# Designing a minibinder against a TfoX/Sxy regulator

The target is a TfoX/Sxy family transcriptional regulator of competence genes from Microbacteriaceae.

Target sequence: MSTSPGTVQFIEDQLGTLAIRTAAMFGEYGIYCDEKIVGLICDDTLFIKPSDAAAELFARTEPAPPYPGAKLYRRVPGEALEDREWLQEAVQATADALPTPPPKKPRTPRGAA

Starting binder sequence: SKKEKIIAAITLITSAIRNLIKMIRYYREMVKKMKEPSEKARIDAYAMKEEIIDMGEAIVKQIKELIELLQ

Predicted starting complex, target first:
Amino acid sequence: MSTSPGTVQFIEDQLGTLAIRTAAMFGEYGIYCDEKIVGLICDDTLFIKPSDAAAELFARTEPAPPYPGAKLYRRVPGEALEDREWLQEAVQATADALPTPPPKKPRTPRGAA
Amino acid sequence: SKKEKIIAAITLITSAIRNLIKMIRYYREMVKKMKEPSEKARIDAYAMKEEIIDMGEAIVKQIKELIELLQ
Repeated sequence: MSTSPGTVQFIEDQLGTLAIRTAAMFGEYGIYCDEKIVGLICDDTLFIKPSDAAAELFARTEPAPPYPGAKLYRRVPGEALEDREWLQEAVQATADALPTPPPKKPRTPRGAA
Repeated sequence: SKKEKIIAAITLITSAIRNLIKMIRYYREMVKKMKEPSEKARIDAYAMKEEIIDMGEAIVKQIKELIELLQ
């Protein structure tokens, strides 16, 4: 299933005070805050990356895979999506918990970093 | 029933193939983004690389589920 542009626009409008960017990815969207990918918009639904730093804010969300087989994100229900202040706090807290996008060569499990 | 198992298996296989097709499309776009000189393209490529890995892990999980379903 894909995400409608109207859903993306609504989510962007709810987050209008934050440094938000969305990028289309073949019927899904990546959503960035402060140029960090904070989540995915799949099947008209916002999924925020989990973090310990935002755990209390995530009480209103459900753990769910954004597509079949995927690891769990935090699915934002419609009523929480309508709460602009909560949504902005949750997204910003998630961005703050994420590392700055690396300009370096790809990380390797062979201990390079 | 056995018919229900077969239908579930076909559904799971179809879903895994969709994930694979999406992963291939992401890989092609990631390579294209890596050739672009902009910082936003580089950030996008990094995010797509992470997503490609996650899609691969999802497909492995779906294959495991299929094996258990068919036992």

All structures and mutation effects here are inferred from computer predictions rather than measured.

## Trial 1

Problem: The claim is that K40I/D44Q, in the binder's second helix, improves predicted binding over the starting design. Agree or disagree?

Solution: Disagree; predicted binding is far worse. Binder K40 originally lies against target R21, while D44 forms a salt bridge with that arginine and a hydrogen bond with target Y32. The variant has no reliable pose, possibly because glutamine lacks the charge for that bridge.

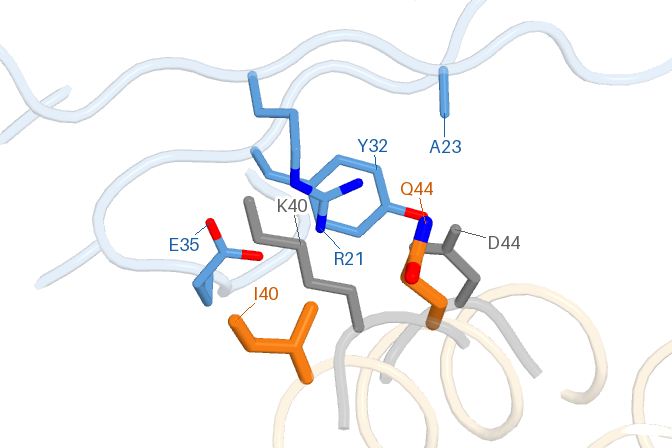
K40I/D44Q near target R21, Y32 and E35, with old side chains gray, new ones orange and target residues blue. Here and below, any dashes link polar atoms that lie close in one sampled model; the text follows the consensus of the predictions, so the two can differ.

## Trial 2

Problem: Will I43R/A47D, in helix 2, let the binder engage the target more strongly?

Solution: No, far less strongly, by prediction. Binder I43 touches target Y32 and E35, and binder A47 touches target Y32 and I37. With both nonpolar residues made charged, no dependable pose emerges, and either could be responsible.

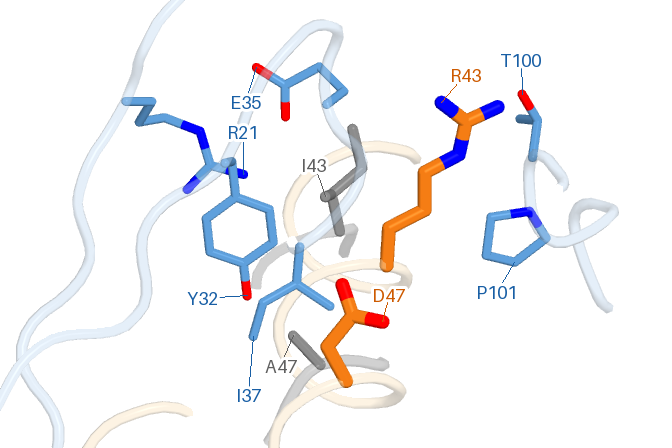
I43R/A47D beside target Y32, E35 and I37.

## Trial 3

Problem: Should the binder mutation D44W be avoided?

Solution: Yes, predicted binding drops sharply, and the pose becomes uncertain. Bulky, uncharged tryptophan cannot reproduce aspartate's salt bridge to target R21, a likely reason for the loss.

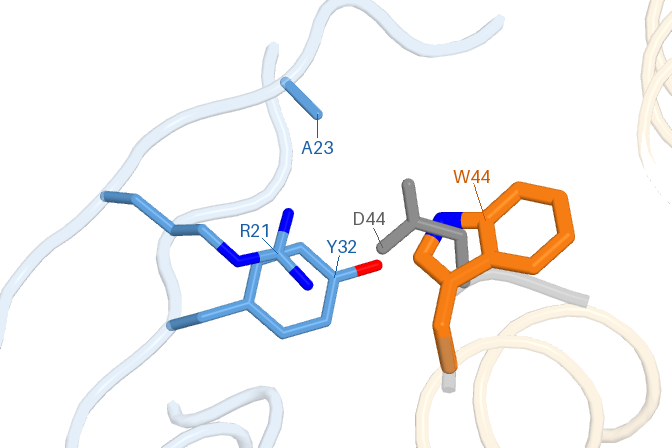
D44W beside target R21, A23 and Y32.

## Trial 4

Problem: True or false: with E51I in helix 2, the binder no longer binds as well as the running best.

Solution: False; it is predicted to bind better. Binder E51 hydrogen-bonds to target Y67 but sits near the negative target E28. Isoleucine instead meets target F26, plausibly trading repulsion for hydrophobic contact.

The pose shifts: binder L12 reaches target G69, and binder M23 reaches target F26 and Y67. Binder K22 loses its salt bridge to target E28, and binder R25 leaves target F26. E51I is carried forward.

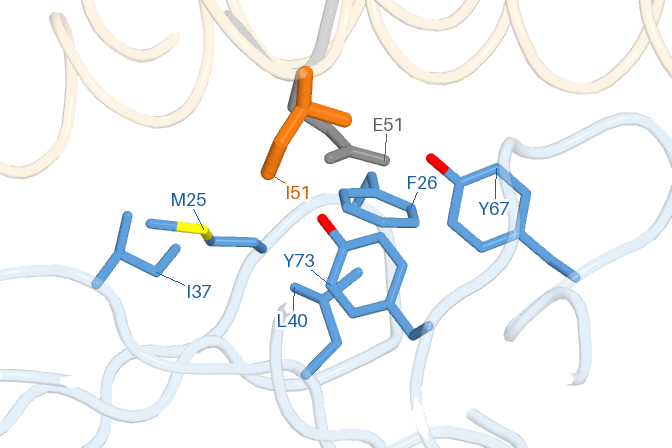
E51I among target M25, F26, L40 and Y67.

## Trial 5

Problem: Sort A47D/E68K, in the binder's second helix, into one of three bins: stronger binder, weaker binder, or no change.

Solution: A much weaker binder is predicted, with no trustworthy pose. Binder E68 has no lasting target contact, so suspicion falls on the new charge beside target Y32 and I37, though this pair cannot establish that.

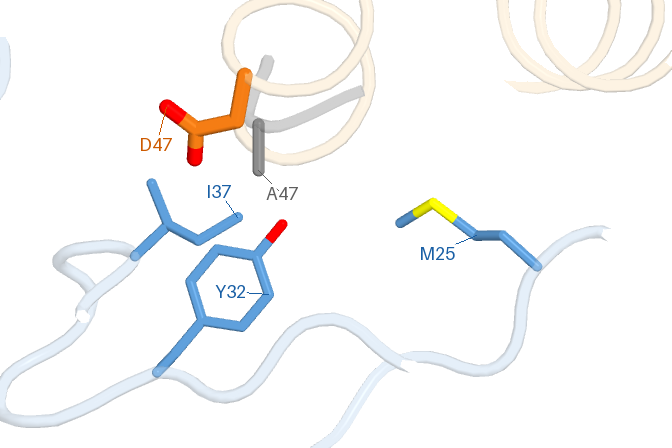
A47D beside target M25, Y32 and I37.

## Trial 6

Problem: The claim is that L12M, in helix 1, makes a better binder than the running best. Agree or disagree?

Solution: Disagree; predicted binding is about equal. Leucine touches target G69, and flexible methionine also reaches target P68 without apparent benefit. The binder keeps L12.

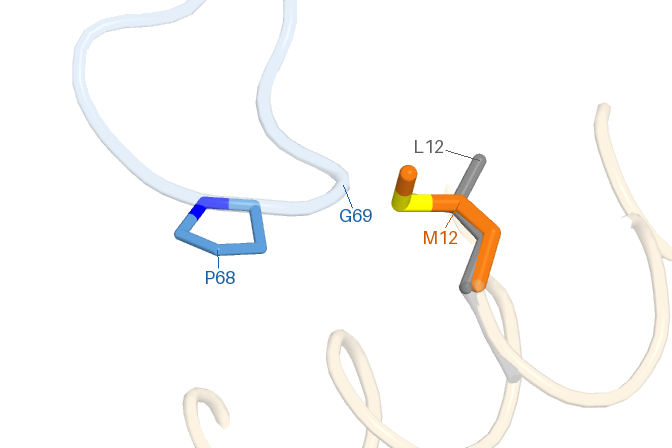
L12M beside target P68 and G69.

## Trial 7

Problem: Will E36P/M55L, in the binder's loop and second helix respectively, strengthen its hold on the target?

Solution: Yes, the modelled hold is stronger. Binder position 36 makes no steady target contact either way, though proline may stiffen the loop. Binder M55 touches target Y67, G69 and A70, whereas leucine keeps only the tyrosine. Binder K22 gains a hydrogen bond to target F26's backbone, and binder I51 loses contact with that residue. These contacts do not clearly explain the gain. Both mutations are carried forward.

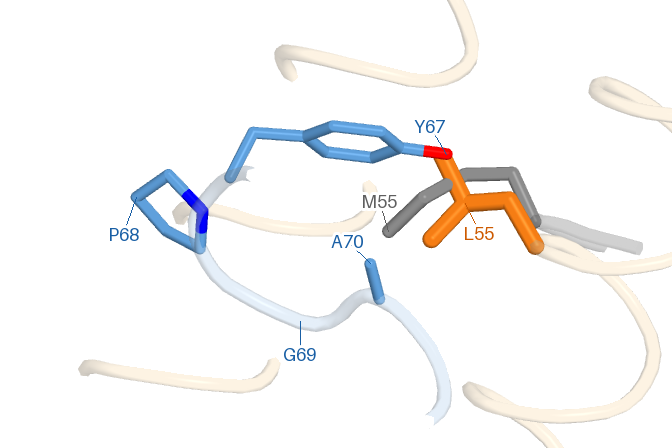
M55L beside target Y67, G69 and A70.

## Trial 8

Problem: Should A16H/D44E, one mutation in each binder helix, be avoided?

Solution: Yes, computed binding falls steeply. Binder E44 retains the salt bridge to target R21 but loses the hydrogen bond to target Y32. Binder position 16 switches from target G69 to Y67, while binder N19 lets go of target Y67 and P68. Either larger side chain might disturb the fit.

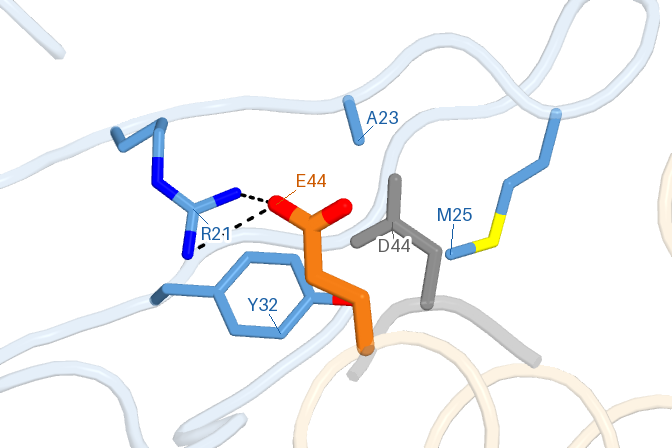
D44E beside target R21 and Y32.

## Trial 9

Problem: Does the binder mutation K40D belong under stronger, weaker, or no change?

Solution: Essentially no change is predicted. Aspartate turns a like-charge encounter with target R21 into a salt bridge, yet brings no gain, perhaps because water screens these charges. The binder keeps K40.

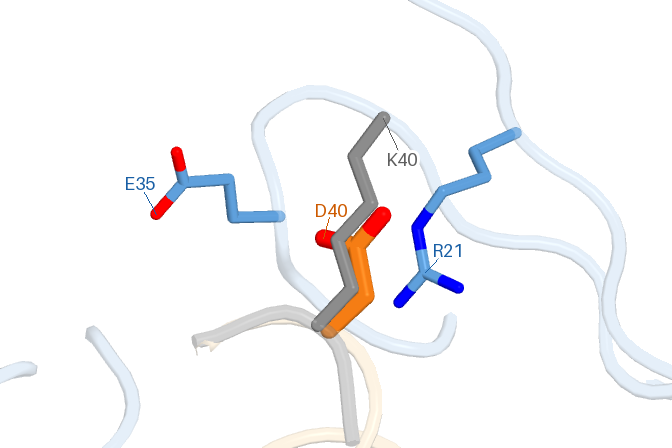
K40D near target R21 and E35.

## Trial 10

Problem: The claim is that the A16M/I43R binder beats the running best. Agree or disagree?

Solution: Disagree; it is expected to bind far worse. Binder position 16 still touches target G69. Binder R43 forms a salt bridge with target E35 and replaces packing against target Y32 with a backbone hydrogen bond. Binder A47 also leaves that tyrosine, and binder N19 leaves target Y67 and P68. These losses may outweigh the new bonds.

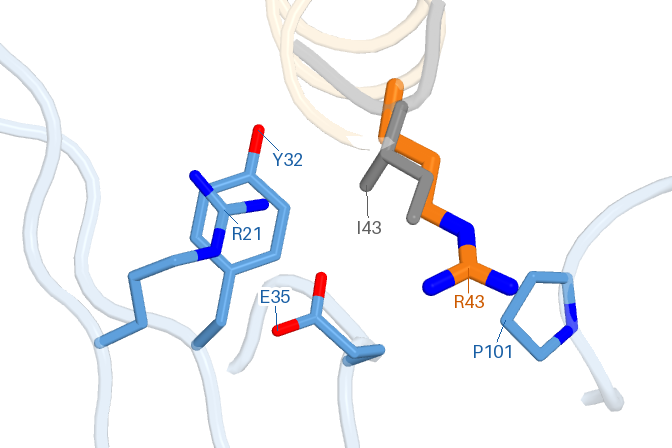
I43R near target Y32, E35 and P101.

## Trial 11

Problem: Will A47D alone let the binder engage the target more strongly?

Solution: No, less strongly in the prediction. Aspartate keeps alanine's contacts with target Y32 and I37 and adds a hydrogen bond to the tyrosine, while binder K22 loses its bond to target F26. In this design, the new bond may not repay the cost of partly burying a charge.

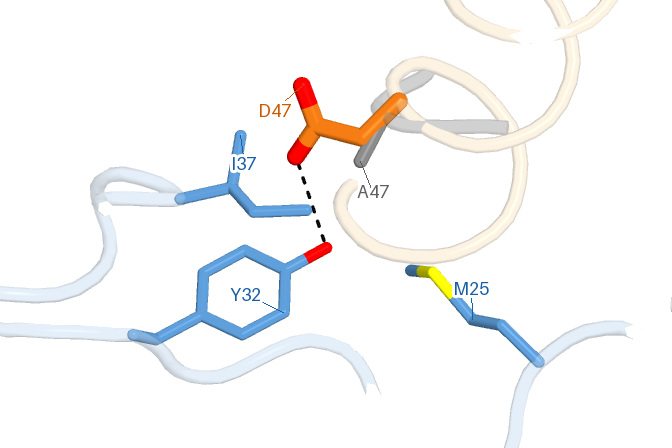
A47D with target M25, Y32 and I37.

## Trial 12

Problem: Is D44L a binder mutation to avoid?

Solution: Yes, predicted binding is much poorer, with no convincing pose. Leucine is close to aspartate in shape but cannot make its polar bonds to target R21 and Y32, suggesting that chemistry matters here beyond size.

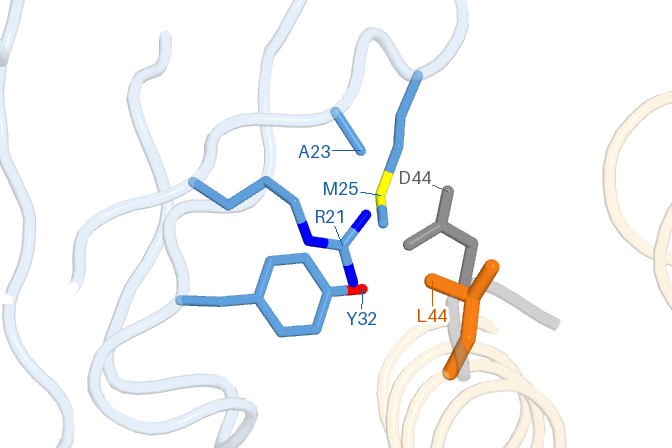
D44L beside target R21, M25 and Y32.

## Trial 13

Problem: True or false: with R42Q/A47D in helix 2, the binder falls short of the running best.

Solution: False; predicted binding improves. Binder position 42 only grazes target K104 before and after. Binder D47 again hydrogen-bonds to target Y32, and binder K22 again loses its bond, but now binder I51 and I52 both gain contact with target F26.

Since A47D alone does worse on the same background, R42Q makes the difference here, though its own contacts do not show how. Both mutations are carried forward.

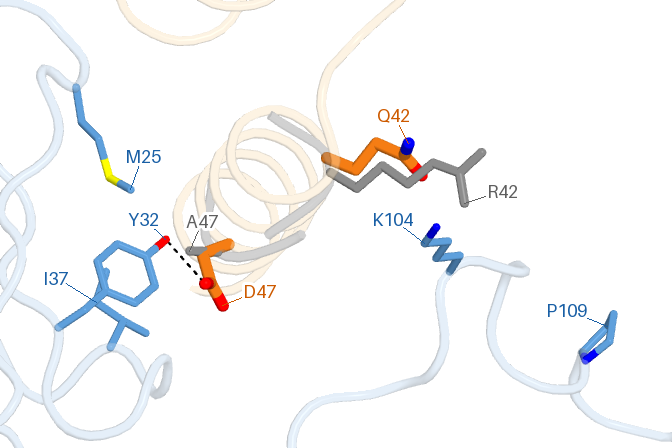
R42Q/A47D with target Y32, I37 and K104.

## Trial 14

Problem: Sort the T14I/I43R binder: stronger, weaker, or no change?

Solution: Much weaker, by prediction. Binder position 14, in helix 1, has no steady target contact in either form. Binder I43 rests against target Y32, whereas arginine only brushes target Y32, E35 and P101. Binder I51 and I52 also leave target F26, and binder L12 leaves target G69, suggesting widespread loosening.

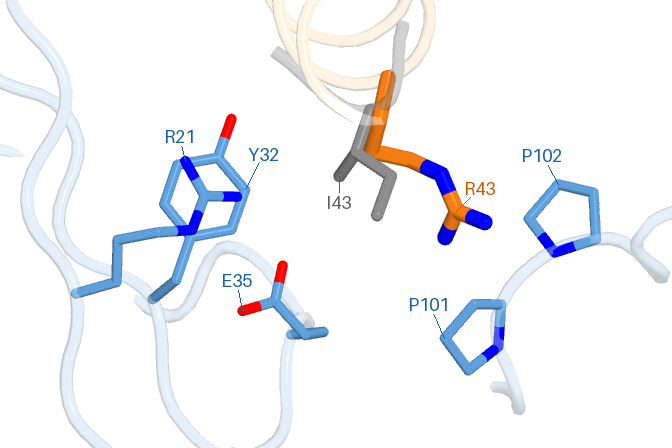
I43R near target Y32, E35, P101 and P102.

## Trial 15

Problem: The claim is that K40W/D54V, in helix 2, gives a better binder. Agree or disagree?

Solution: Disagree; modelled binding is far worse. The pose shifts, and binder position 40 moves from target R21 to F26, making contact and a backbone hydrogen bond there. Valine cannot keep binder D54's salt bridge to target K71. Either the rearrangement or the lost bridge could contribute.

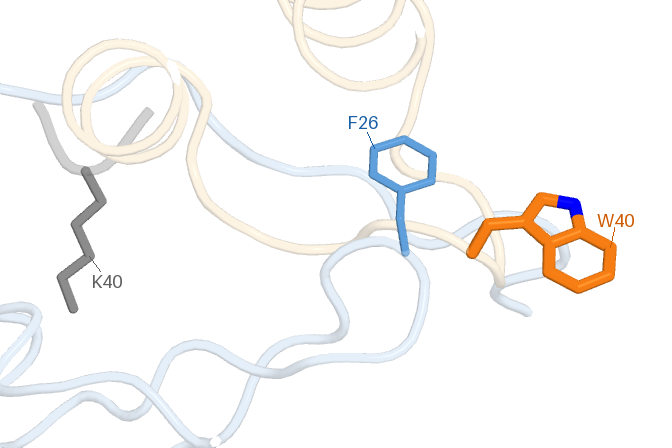
K40W beside target F26, with the old binder laid onto the new pose.

## Trial 16

Problem: Will K40D/I43R help the binder grip more strongly?

Solution: No, about as strongly, the prediction says. Binder D40 forms a salt bridge with target R21 but approaches the negative target E35. Binder R43 swaps packing against target Y32 for a backbone hydrogen bond and reaches target P101, P102 and the positive K104. Attractions and repulsions may roughly cancel. Neither mutation is kept.

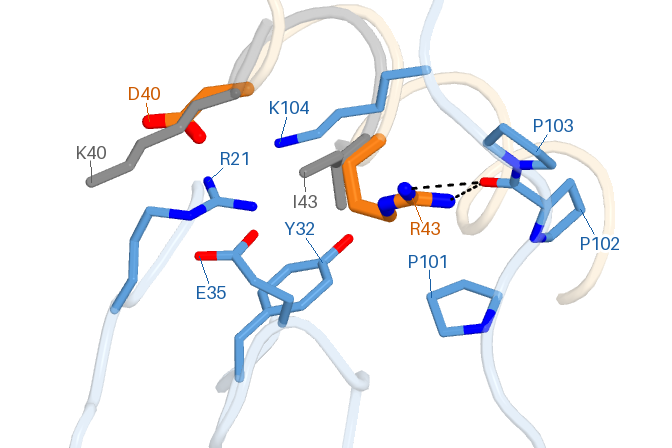
K40D/I43R among target R21, Y32, E35, P102 and K104.

## Trial 17

Problem: Should S15T/Q42R, one mutation in each binder helix, be avoided?

Solution: Not necessarily; it is predicted to be neutral. Threonine's extra methyl group firms up a glancing contact with target P68, while binder position 42 still only skims target K104. Glutamine thus seems dispensable there, at least alongside binder T15. The running best stays unchanged.

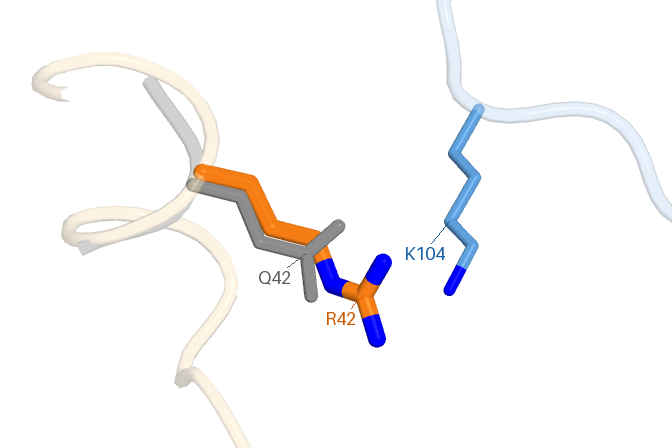
Q42R near target K104.

## Trial 18

Problem: True or false: with K22V/M48V, in helices 1 and 2 respectively, the binder no longer matches the running best.

Solution: True; it is predicted to bind far less well. Binder position 22 has no steady target contact either way. Binder V48 retains methionine's contacts with target M25 and F26, but binder I52 loses the phenylalanine. Valine is shorter and less favorable in helices, so either substitution may contribute.

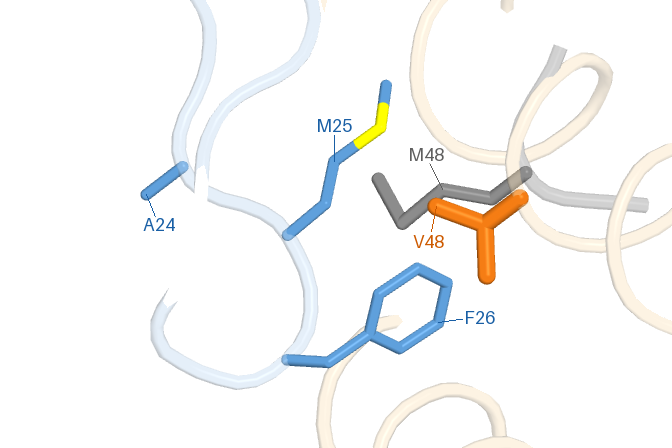
M48V beside target A24, M25 and F26.

## What this target wants

The overall best design comes from trial 13, carries E36P/R42Q/A47D/E51I/M55L, and is predicted to bind far better than the start, with a confidently modelled interface.

Final binder sequence: SKKEKIIAAITLITSAIRNLIKMIRYYREMVKKMKPPSEKAQIDAYDMKEIIIDLGEAIVKQIKELIELLQ

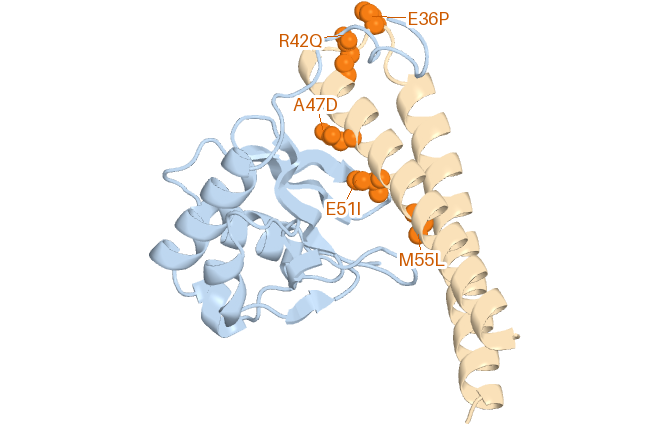
The final complex, with the target pale blue, the binder pale orange and side chains that differ from the start as orange spheres.

The predictions favor hydrophobic side chains around target M25 and F26, supplied by binder M23, Y26, M48, I51 and I52. Isoleucine in place of glutamate at 51 is the clearest single gain. Binder L12 and L55 cover the target's Y67 to G69 loop, whose backbone takes hydrogen bonds from binder N19 and Q62.

They also favor aspartate at binder position 44, linking target R21 and Y32, and designs that retain binder D54 opposite target K71 and binder I43 against target Y32. Binder D47 depends on its accompanying mutations, and P36 and L55 are supported only as a pair.

The predictions argue against hydrophobic replacements for binder D44, the pairs K40W/D54V and K22V/M48V, and arginine at binder position 43, which is tolerated only in the variant with K40D. An added salt bridge or contact does not by itself ensure stronger predicted binding.